Designing a minibinder against scytalone dehydratase

Target, scytalone dehydratase: MHLPTLATWLTTALTLTLTQSAAAKVQPTVQPPAPALSFLYTAYVECTETLMLSPGPHGTRKAIPIVGGNFTGPRLSGKILDVGADWGLVDPATGIFSADTRYNLRTDDGADIFIQTSGPKAPSGQLHLRLVFETGSREYYWLNNVVAVGVLTHAADVNGTSILRIDAWNMASDWNSTTFVDA

Starting binder, 73 residues: SKAEIKKLKAQIKSLNAGMAFTLKEHAKIIEENKGSSKKVRKKAKRYYAKAKEMFQKVLAELQKNLAEAEAAL

Modelled complex:
Amino acid sequence: MHLPTLATWLTTALTLTLTQSAAAKVQPTVQPPAPALSFLYTAYVECTETLMLSPGPHGTRKAIPIVGGNFTGPRLSGKILDVGADWGLVDPATGIFSADTRYNLRTDDGADIFIQTSGPKAPSGQLHLRLVFETGSREYYWLNNVVAVGVLTHAADVNGTSILRIDAWNMASDWNSTTFVDA
Amino acid sequence: SKAEIKKLKAQIKSLNAGMAFTLKEHAKIIEENKGSSKKVRKKAKRYYAKAKEMFQKVLAELQKNLAEAEAAL
């Protein structure tokens, strides 16, 4: 195959190249669509006196007891149980605090949900959290499959208790039921 | 201090906006369930009432703290 055969393909390729260039010229820059978020709940989390461990090989570790609170959202509401803590860490390289919590929710209809959260204190002063749910409740089993984030701010101080506000959102999905295979 | 008062006012504004948003979301659920069973309708109304109570409890504490901060000026 020599240039005369390539001349036929070059005419075709040039047409495609010009067509592609014209299409690129008239098309705006398109980014992928942002994922939609659905509101999950607002929580007020009650924390007592922070215990502060000595600096260790990973930085300064805190232990912040979680002793109560409530949460409310259109799909679930309830209380925060007096079982859990934030074992957050101050990064020695940057001074940035990151939360690292495990605690328990109880819905108003009696389901128990284990929750883990983690994430840094942002320059704004808010904490930006990853939220992970775990439950055996068939009513709330869909929580095991959501991808969730939270924004934490300080809400109030009451009689030596810090009240933290967490606004929780999940990546919008069609999780609204779960088919179970145990007959 | 004036900085503390500004912070408390911002916290109250954020709480009131959050309460309004949350109650609107609960009202949508109540409306969506008008044709549902009595048990489902009662649950939706109960969740609305508990949401309102939760926000109002924290609002009262912030208003108390604001009043104390203003009196200290």

The binder lays two helices across a surface of target strands and loops. Helix 1 meets the target's His154, Arg165, Phe39, Trp169 and the stretch from Thr72 to Pro74. Helix 2 runs from the target's acidic Asp108, Asp109 and Glu139, across Thr72, Thr42 and Tyr44, to Ala156 and Val158. All structures and binding outcomes here are computed predictions, not measurements.

Each mutant carries one edit to the binder and is compared with the incumbent, the best design so far. The starting binder is the first incumbent.

1. Problem: Assess whether Leu62 to Val damages binding to the target. Solution: It does; predicted binding suffers badly. Leu62, on helix 2, rests against the target's Ala156, whereas the mutant cannot be placed on the target with confidence. Valine is shorter and less favorable in a helix, so it may fail to reach this small nonpolar partner. Leu62 stays.

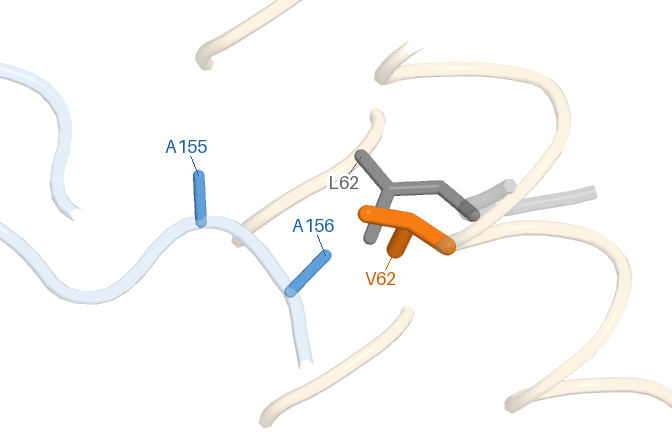
Leu62 to Val, with the old side chain in gray, the new one in orange, and target residues Ala155 and Ala156 in blue. Throughout, dashed lines are the polar contacts of just the one model drawn; the discussion ignores those that don't recur across predictions.

2. Problem: For binding to the target, is the Phe55 to Met mutant an upgrade or a downgrade? Solution: A large predicted downgrade. Phe55, on helix 2, lies against the target's Thr42 and Tyr44. No reliable arrangement of the complex emerges with methionine. A flexible chain is probably a poor substitute for a broad, rigid ring here, even though both are hydrophobic. The edit is dropped.

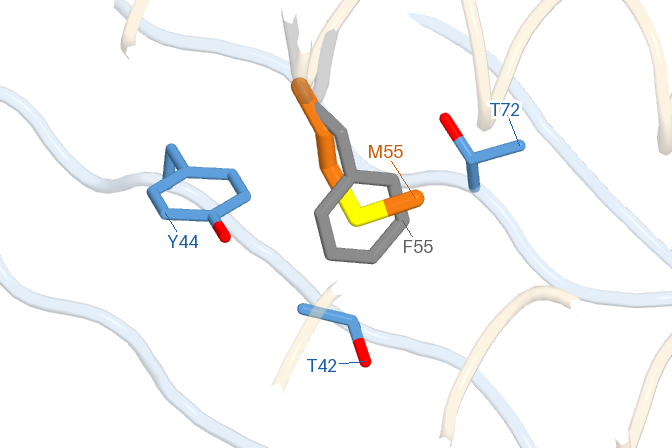
Phe55 to Met, shown with target residues Thr42, Tyr44 and Thr72.

3. Problem: How is binding affected by Thr22 to Met? Solution: Very negatively, in the prediction. Thr22, on helix 1, only grazes the target's Phe39, Thr42 and Thr72, and the mutant's position on the target is uncertain. Light contact need not mean spare room, and methionine may be too long for this gap. The incumbent stands.

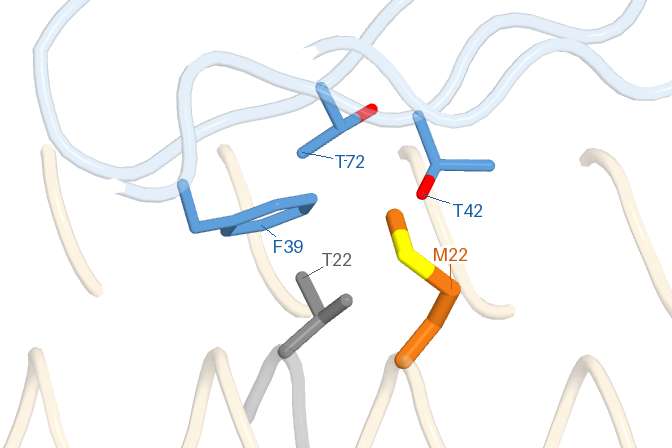
Thr22 to Met, beside the target's Phe39, Thr42 and Thr72.

4. Problem: Assess whether Phe55 to Tyr harms binding. Solution: It does; modelled binding falls sharply. Phenylalanine touches both Thr42 and Tyr44 of the target, while tyrosine keeps only Tyr44. The added hydroxyl needs space and a hydrogen-bonding partner, so it may push the ring out of a snug fit. Phe55 is retained.

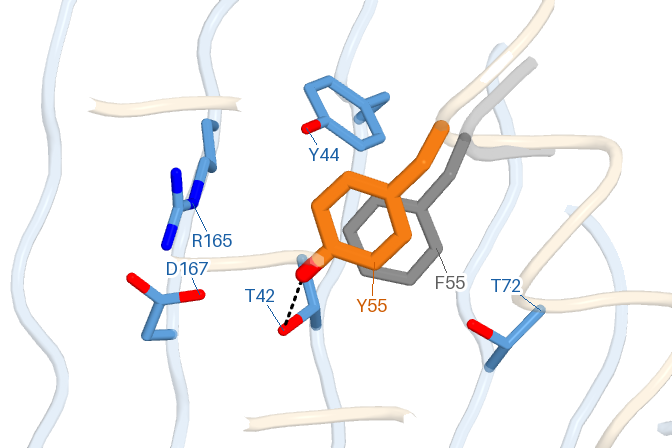
Phe55 to Tyr, among target residues Thr42, Tyr44, Thr72, Arg165 and Asp167.

5. Problem: Is the Asn65 to Glu mutant an upgrade or a downgrade? Solution: A steep downgrade in computed binding. Asn65, late in helix 2, makes marginal contact with the target's Asp157. The mutant has no dependable placement, so its contacts offer no explanation. One possibility is that a longer, charged side chain fits this edge less well than a short, neutral amide. Asn65 stays.

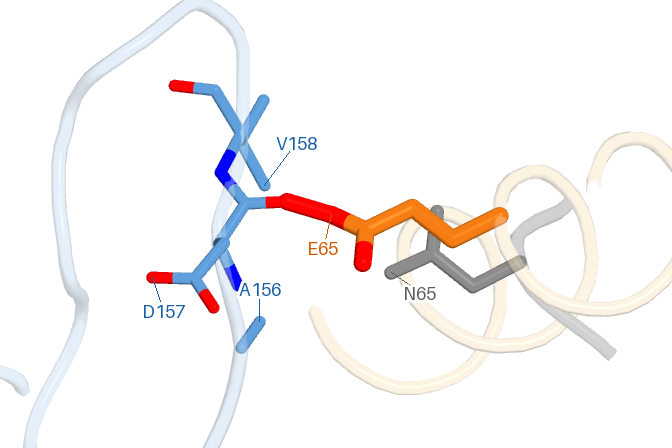
Asn65 to Glu, near the target's Ala156, Asp157 and Val158.

6. Problem: How is binding affected by Val58 to Ile? Solution: It is predicted to be far weaker. Val58, on helix 2, sits against the target's Tyr44, and with isoleucine the complex is no longer modelled confidently. The edit adds only a methylene group, which suggests that the packing at this ring leaves very little slack. The incumbent keeps valine.

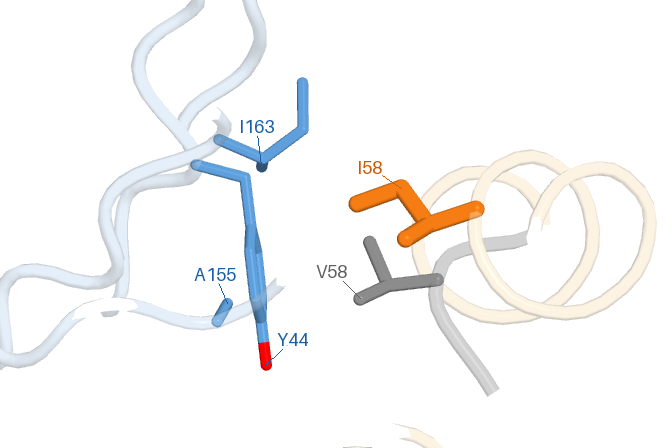
Val58 to Ile, with target residues Tyr44, Ala155 and Ile163.

7. Problem: Assess whether Tyr47 to Leu damages binding. Solution: It does; predicted binding suffers. Tyr47, on helix 2, contacts the target's Leu76, Ser77 and Asp108 and hydrogen-bonds to its Tyr140. Leucine touches the target's Arg75, Leu76 and Ser77, while the binder's Lys43 picks up a hydrogen bond to Tyr140. The exchange apparently does not make up for a large ring with a polar tip on this partly polar surface. Tyr47 remains.

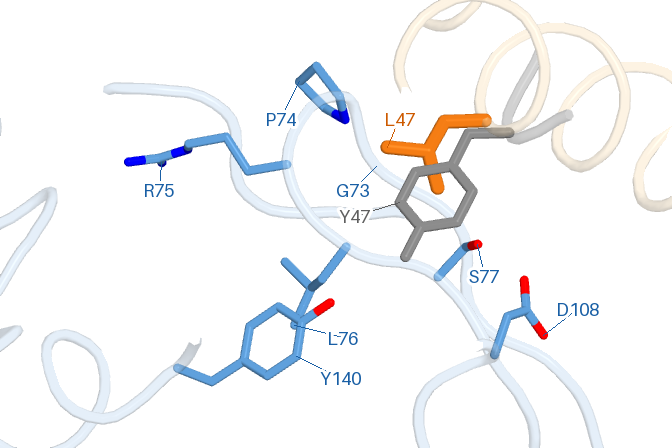
Tyr47 to Leu, with the target's Gly73 through Ser77, Asp108 and Tyr140.

8. Problem: For binding, is Thr22 to Ile an upgrade or a downgrade? Solution: A major downgrade, as modelled. Isoleucine presses against the target's Phe39, which threonine only brushes. Elsewhere, however, the binder's Phe21 loses Phe39, its Ser14 loses a backbone hydrogen bond to target Arg165, and its Lys50 leaves target Asp108. Extra bulk at position 22 seems to wedge the surfaces apart. The edit is discarded.

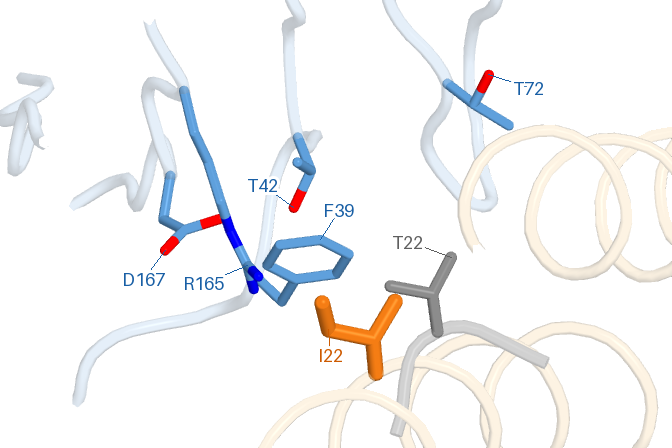
Thr22 to Ile, shown with target residues Phe39, Thr42, Thr72, Arg165 and Asp167.

9. Problem: How is binding affected by Ile29 to Tyr? Solution: Very positively, in the prediction. Ile29, on helix 1, touches Pro74 in a target loop. Tyrosine keeps that contact and extends to the neighboring Arg75. Aromatic rings sit well against proline rings and arginine side chains, so broader coverage of the loop plausibly explains the gain. This mutant becomes the incumbent, and Tyr29 is carried forward.

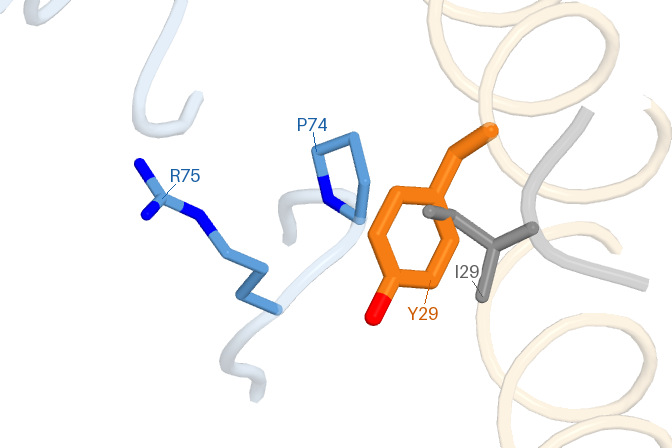
Ile29 to Tyr, beside the target's Pro74 and Arg75.

10. Problem: Assess whether Ala51 to Gln damages binding. Solution: It does; expected binding drops severely. Ala51, on helix 2, sets its methyl group against the target's Thr72, and the mutant yields no trustworthy bound structure. Where an alanine already reaches the target, the helix lies close, and a longer side chain probably has little room. Ala51 stays.

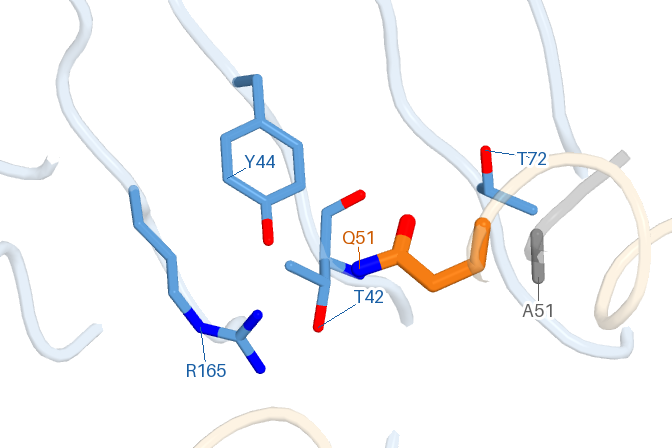
Ala51 to Gln, among target residues Thr42, Tyr44, Thr72 and Arg165.

11. Problem: Is the Asn65 to Arg mutant an upgrade or a downgrade? Solution: A large downgrade in predicted binding. In this incumbent, Asn65 hydrogen-bonds to the backbone of target Asp157, and arginine does the same. The binder's Leu15 gains contact with target Tyr44, while its Gln11 loses a hydrogen bond to target His154. These shifts hardly explain so large a loss. Since glutamate also fares badly, length may matter more than the sign of the charge. Asn65 is kept.

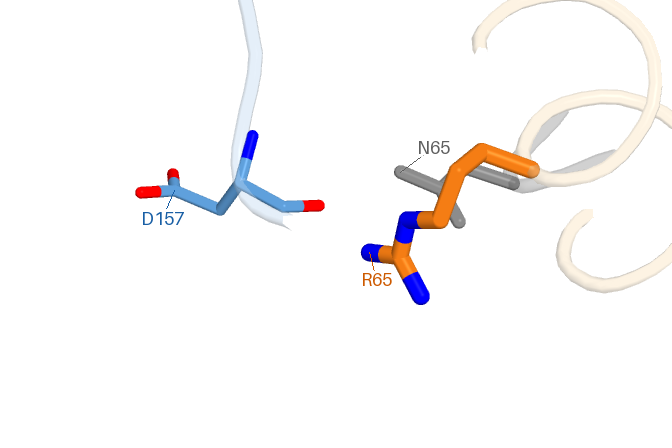
Asn65 to Arg, next to the target's Asp157.

12. Problem: How is binding affected by Tyr47 to Asp? Solution: Negatively, as computed. The incumbent's Tyr47 lies along the target's Arg75, Leu76 and Ser77. Aspartate gives up that packing and puts a negative charge near target Asp108, and the binder's Lys43 loses its salt bridges to target Asp109 and Glu139. Repulsion and lost contact likely outweigh new hydrogen bonds from binder Gln11 to the target's His154 backbone and from binder His26 to target Thr72. The incumbent holds.

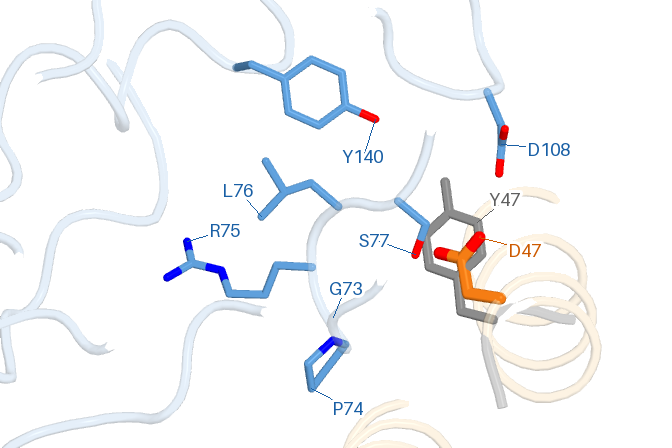
Tyr47 to Asp, with target residues Gly73 through Ser77, Asp108 and Tyr140.

13. Problem: Assess whether Thr22 to Ser damages binding. Solution: It doesn't; predicted binding improves. Threonine in the incumbent and serine in the mutant both contact the target's Phe39, so the contacts alone do not show why. Given the losses with methionine and isoleucine, removing a methyl group may let helix 1 settle more comfortably. The mutant, carrying Ser22 and Tyr29, becomes the incumbent.

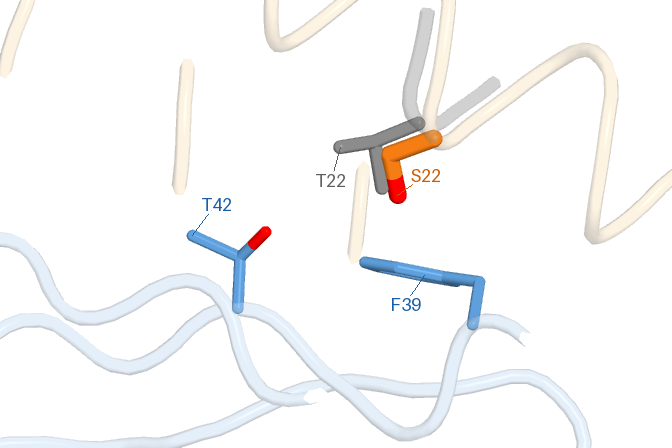
Thr22 to Ser, beside target residues Phe39 and Thr42.

14. Problem: For binding, is Ser14 to Asp an upgrade or a downgrade? Solution: Neither; the prediction is a sideways move. Ser14, on helix 1, hydrogen-bonds through its backbone to the target's Arg165, and aspartate preserves that bond. A main-chain interaction can survive a change of side chain, which may explain the tolerance. The new charge forms no salt bridge with the arginine. Ser14 stays.

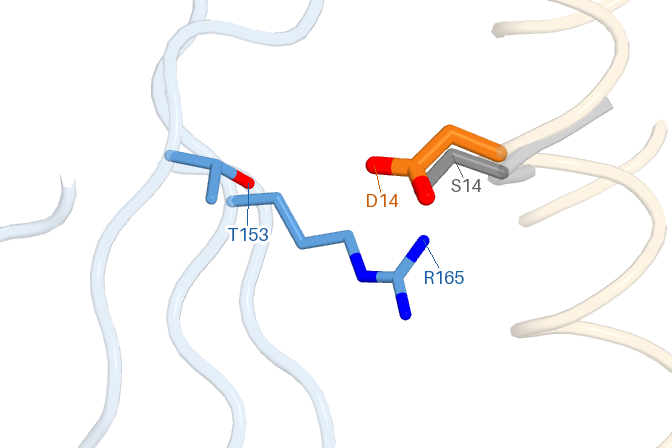
Ser14 to Asp, with the target's Thr153 and Arg165.

15. Problem: How is binding affected by Glu61 to Asp? Solution: Hardly at all, in the prediction. Either acid at this helix 2 position leans on the target's Val158, although the binder's Ser22 loses contact with target Phe39 in the mutant. With the charge and local contact preserved, the shorter reach appears to matter little. Glu61 is retained.

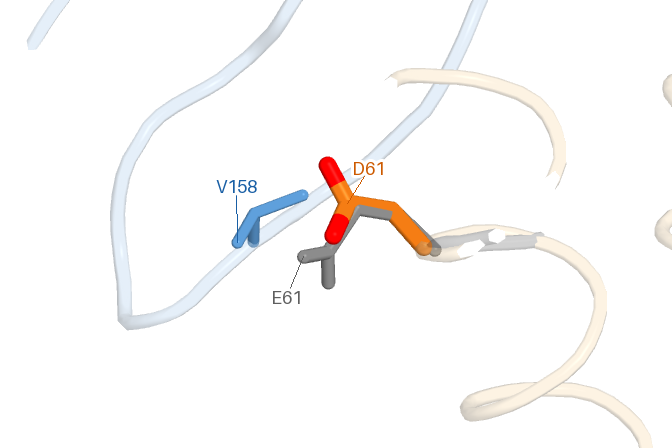
Glu61 to Asp, next to target residue Val158.

16. Problem: Assess whether Gln11 to Leu harms binding. Solution: It doesn't; modelled binding holds about steady. Gln11, on helix 1, hydrogen-bonds to the target's His154. Leucine's side chain cannot do so, but it nestles against His154 and the adjacent Ala155. A polar contact seems to be traded for nonpolar packing of similar worth. The incumbent is unchanged.

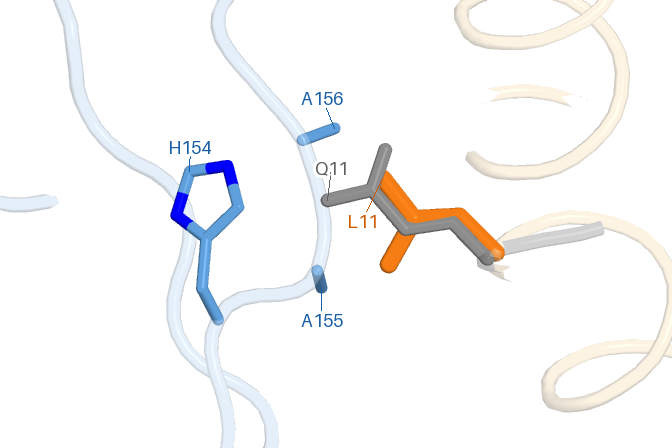
Gln11 to Leu, near the target's His154, Ala155 and Ala156.

17. Problem: Is the Leu15 to Asp mutant an upgrade or a downgrade? Solution: Neither; computed binding is about the same. Leu15, on helix 1, skims the target's Tyr44 and Arg165, whereas aspartate hydrogen-bonds to the first and forms a salt bridge with the second. The binder's Ser14 gains a hydrogen bond to that arginine, and its Gln11 swaps a hydrogen bond to target His154 for contact with target Ala155. The cost of stripping water from a charged group may cancel the gains. Leu15 stays.

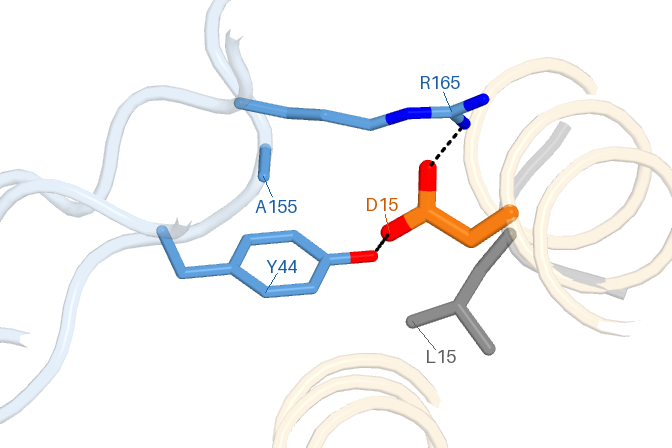
Leu15 to Asp, among target residues Tyr44, Ala155 and Arg165.

18. Problem: How is binding affected by Ala51 to Met? Solution: Negatively, as predicted. Methionine keeps alanine's contact with target Thr72 and also reaches target Phe39, but the binder's Phe21 loses that ring. Binder Gln11 and Ser14 lose their hydrogen bonds to target His154 and Arg165. In return, binder Lys7 forms a salt bridge with target Asp157, and binder Gln11 and Leu15 touch target Ala156 and Tyr44, respectively. As with glutamine, added bulk probably disturbs how the helices sit. The edit is dropped.

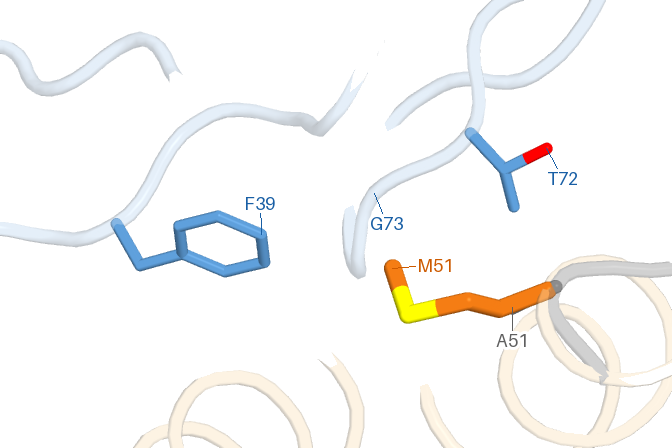
Ala51 to Met, shown with the target's Phe39, Thr72 and Gly73.

The best design overall combines Ile29 to Tyr with Thr22 to Ser. It is predicted to bind far better than the start, and its interface is modelled with confidence.

Final binder: SKAEIKKLKAQIKSLNAGMAFSLKEHAKYIEENKGSSKKVRKKAKRYYAKAKEMFQKVLAELQKNLAEAEAAL

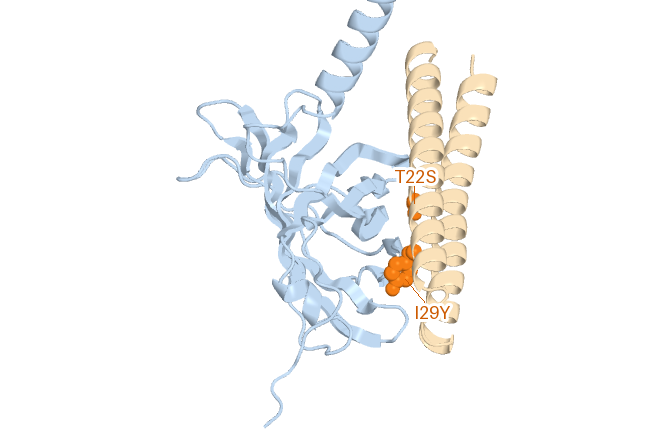
The whole final complex, with the target in pale blue, the binder in pale orange, and the binder's changed side chains, Ser22 and Tyr29, as orange spheres.

Against this target, the predictions favor a closely fitted hydrophobic face on helix 2. The binder's Phe55 and Val58 meet target Tyr44, and its Leu62 meets target Ala156; even the conservative replacements tried at these positions are costly. Binder Met54 spans the target's central strands and binder Phe21 covers its Phe39 and Trp169, though no edit tests either.

The predictions also favor small side chains near the target's Phe39 and Thr72, namely serine at binder position 22 and alanine at 51. Tyrosines at binder positions 29 and 47 suit the target's stretch from Pro74 to Ser77. The binder's Lys43 and Lys50 complement the acidic target loops, and a short, neutral asparagine at 65 suits the backbone of target Asp157. Binder positions 11, 14, 15 and 61 accept the edits tried without clear gain.

The changes to avoid, according to the predictions, are added bulk at binder positions 22, 51 and 58, a flexible chain or hydroxylated ring at 55, a shorter side chain at 62, a long charged one at 65, and loss of the ring at 47, whether to leucine or to an acid facing the target's Asp108.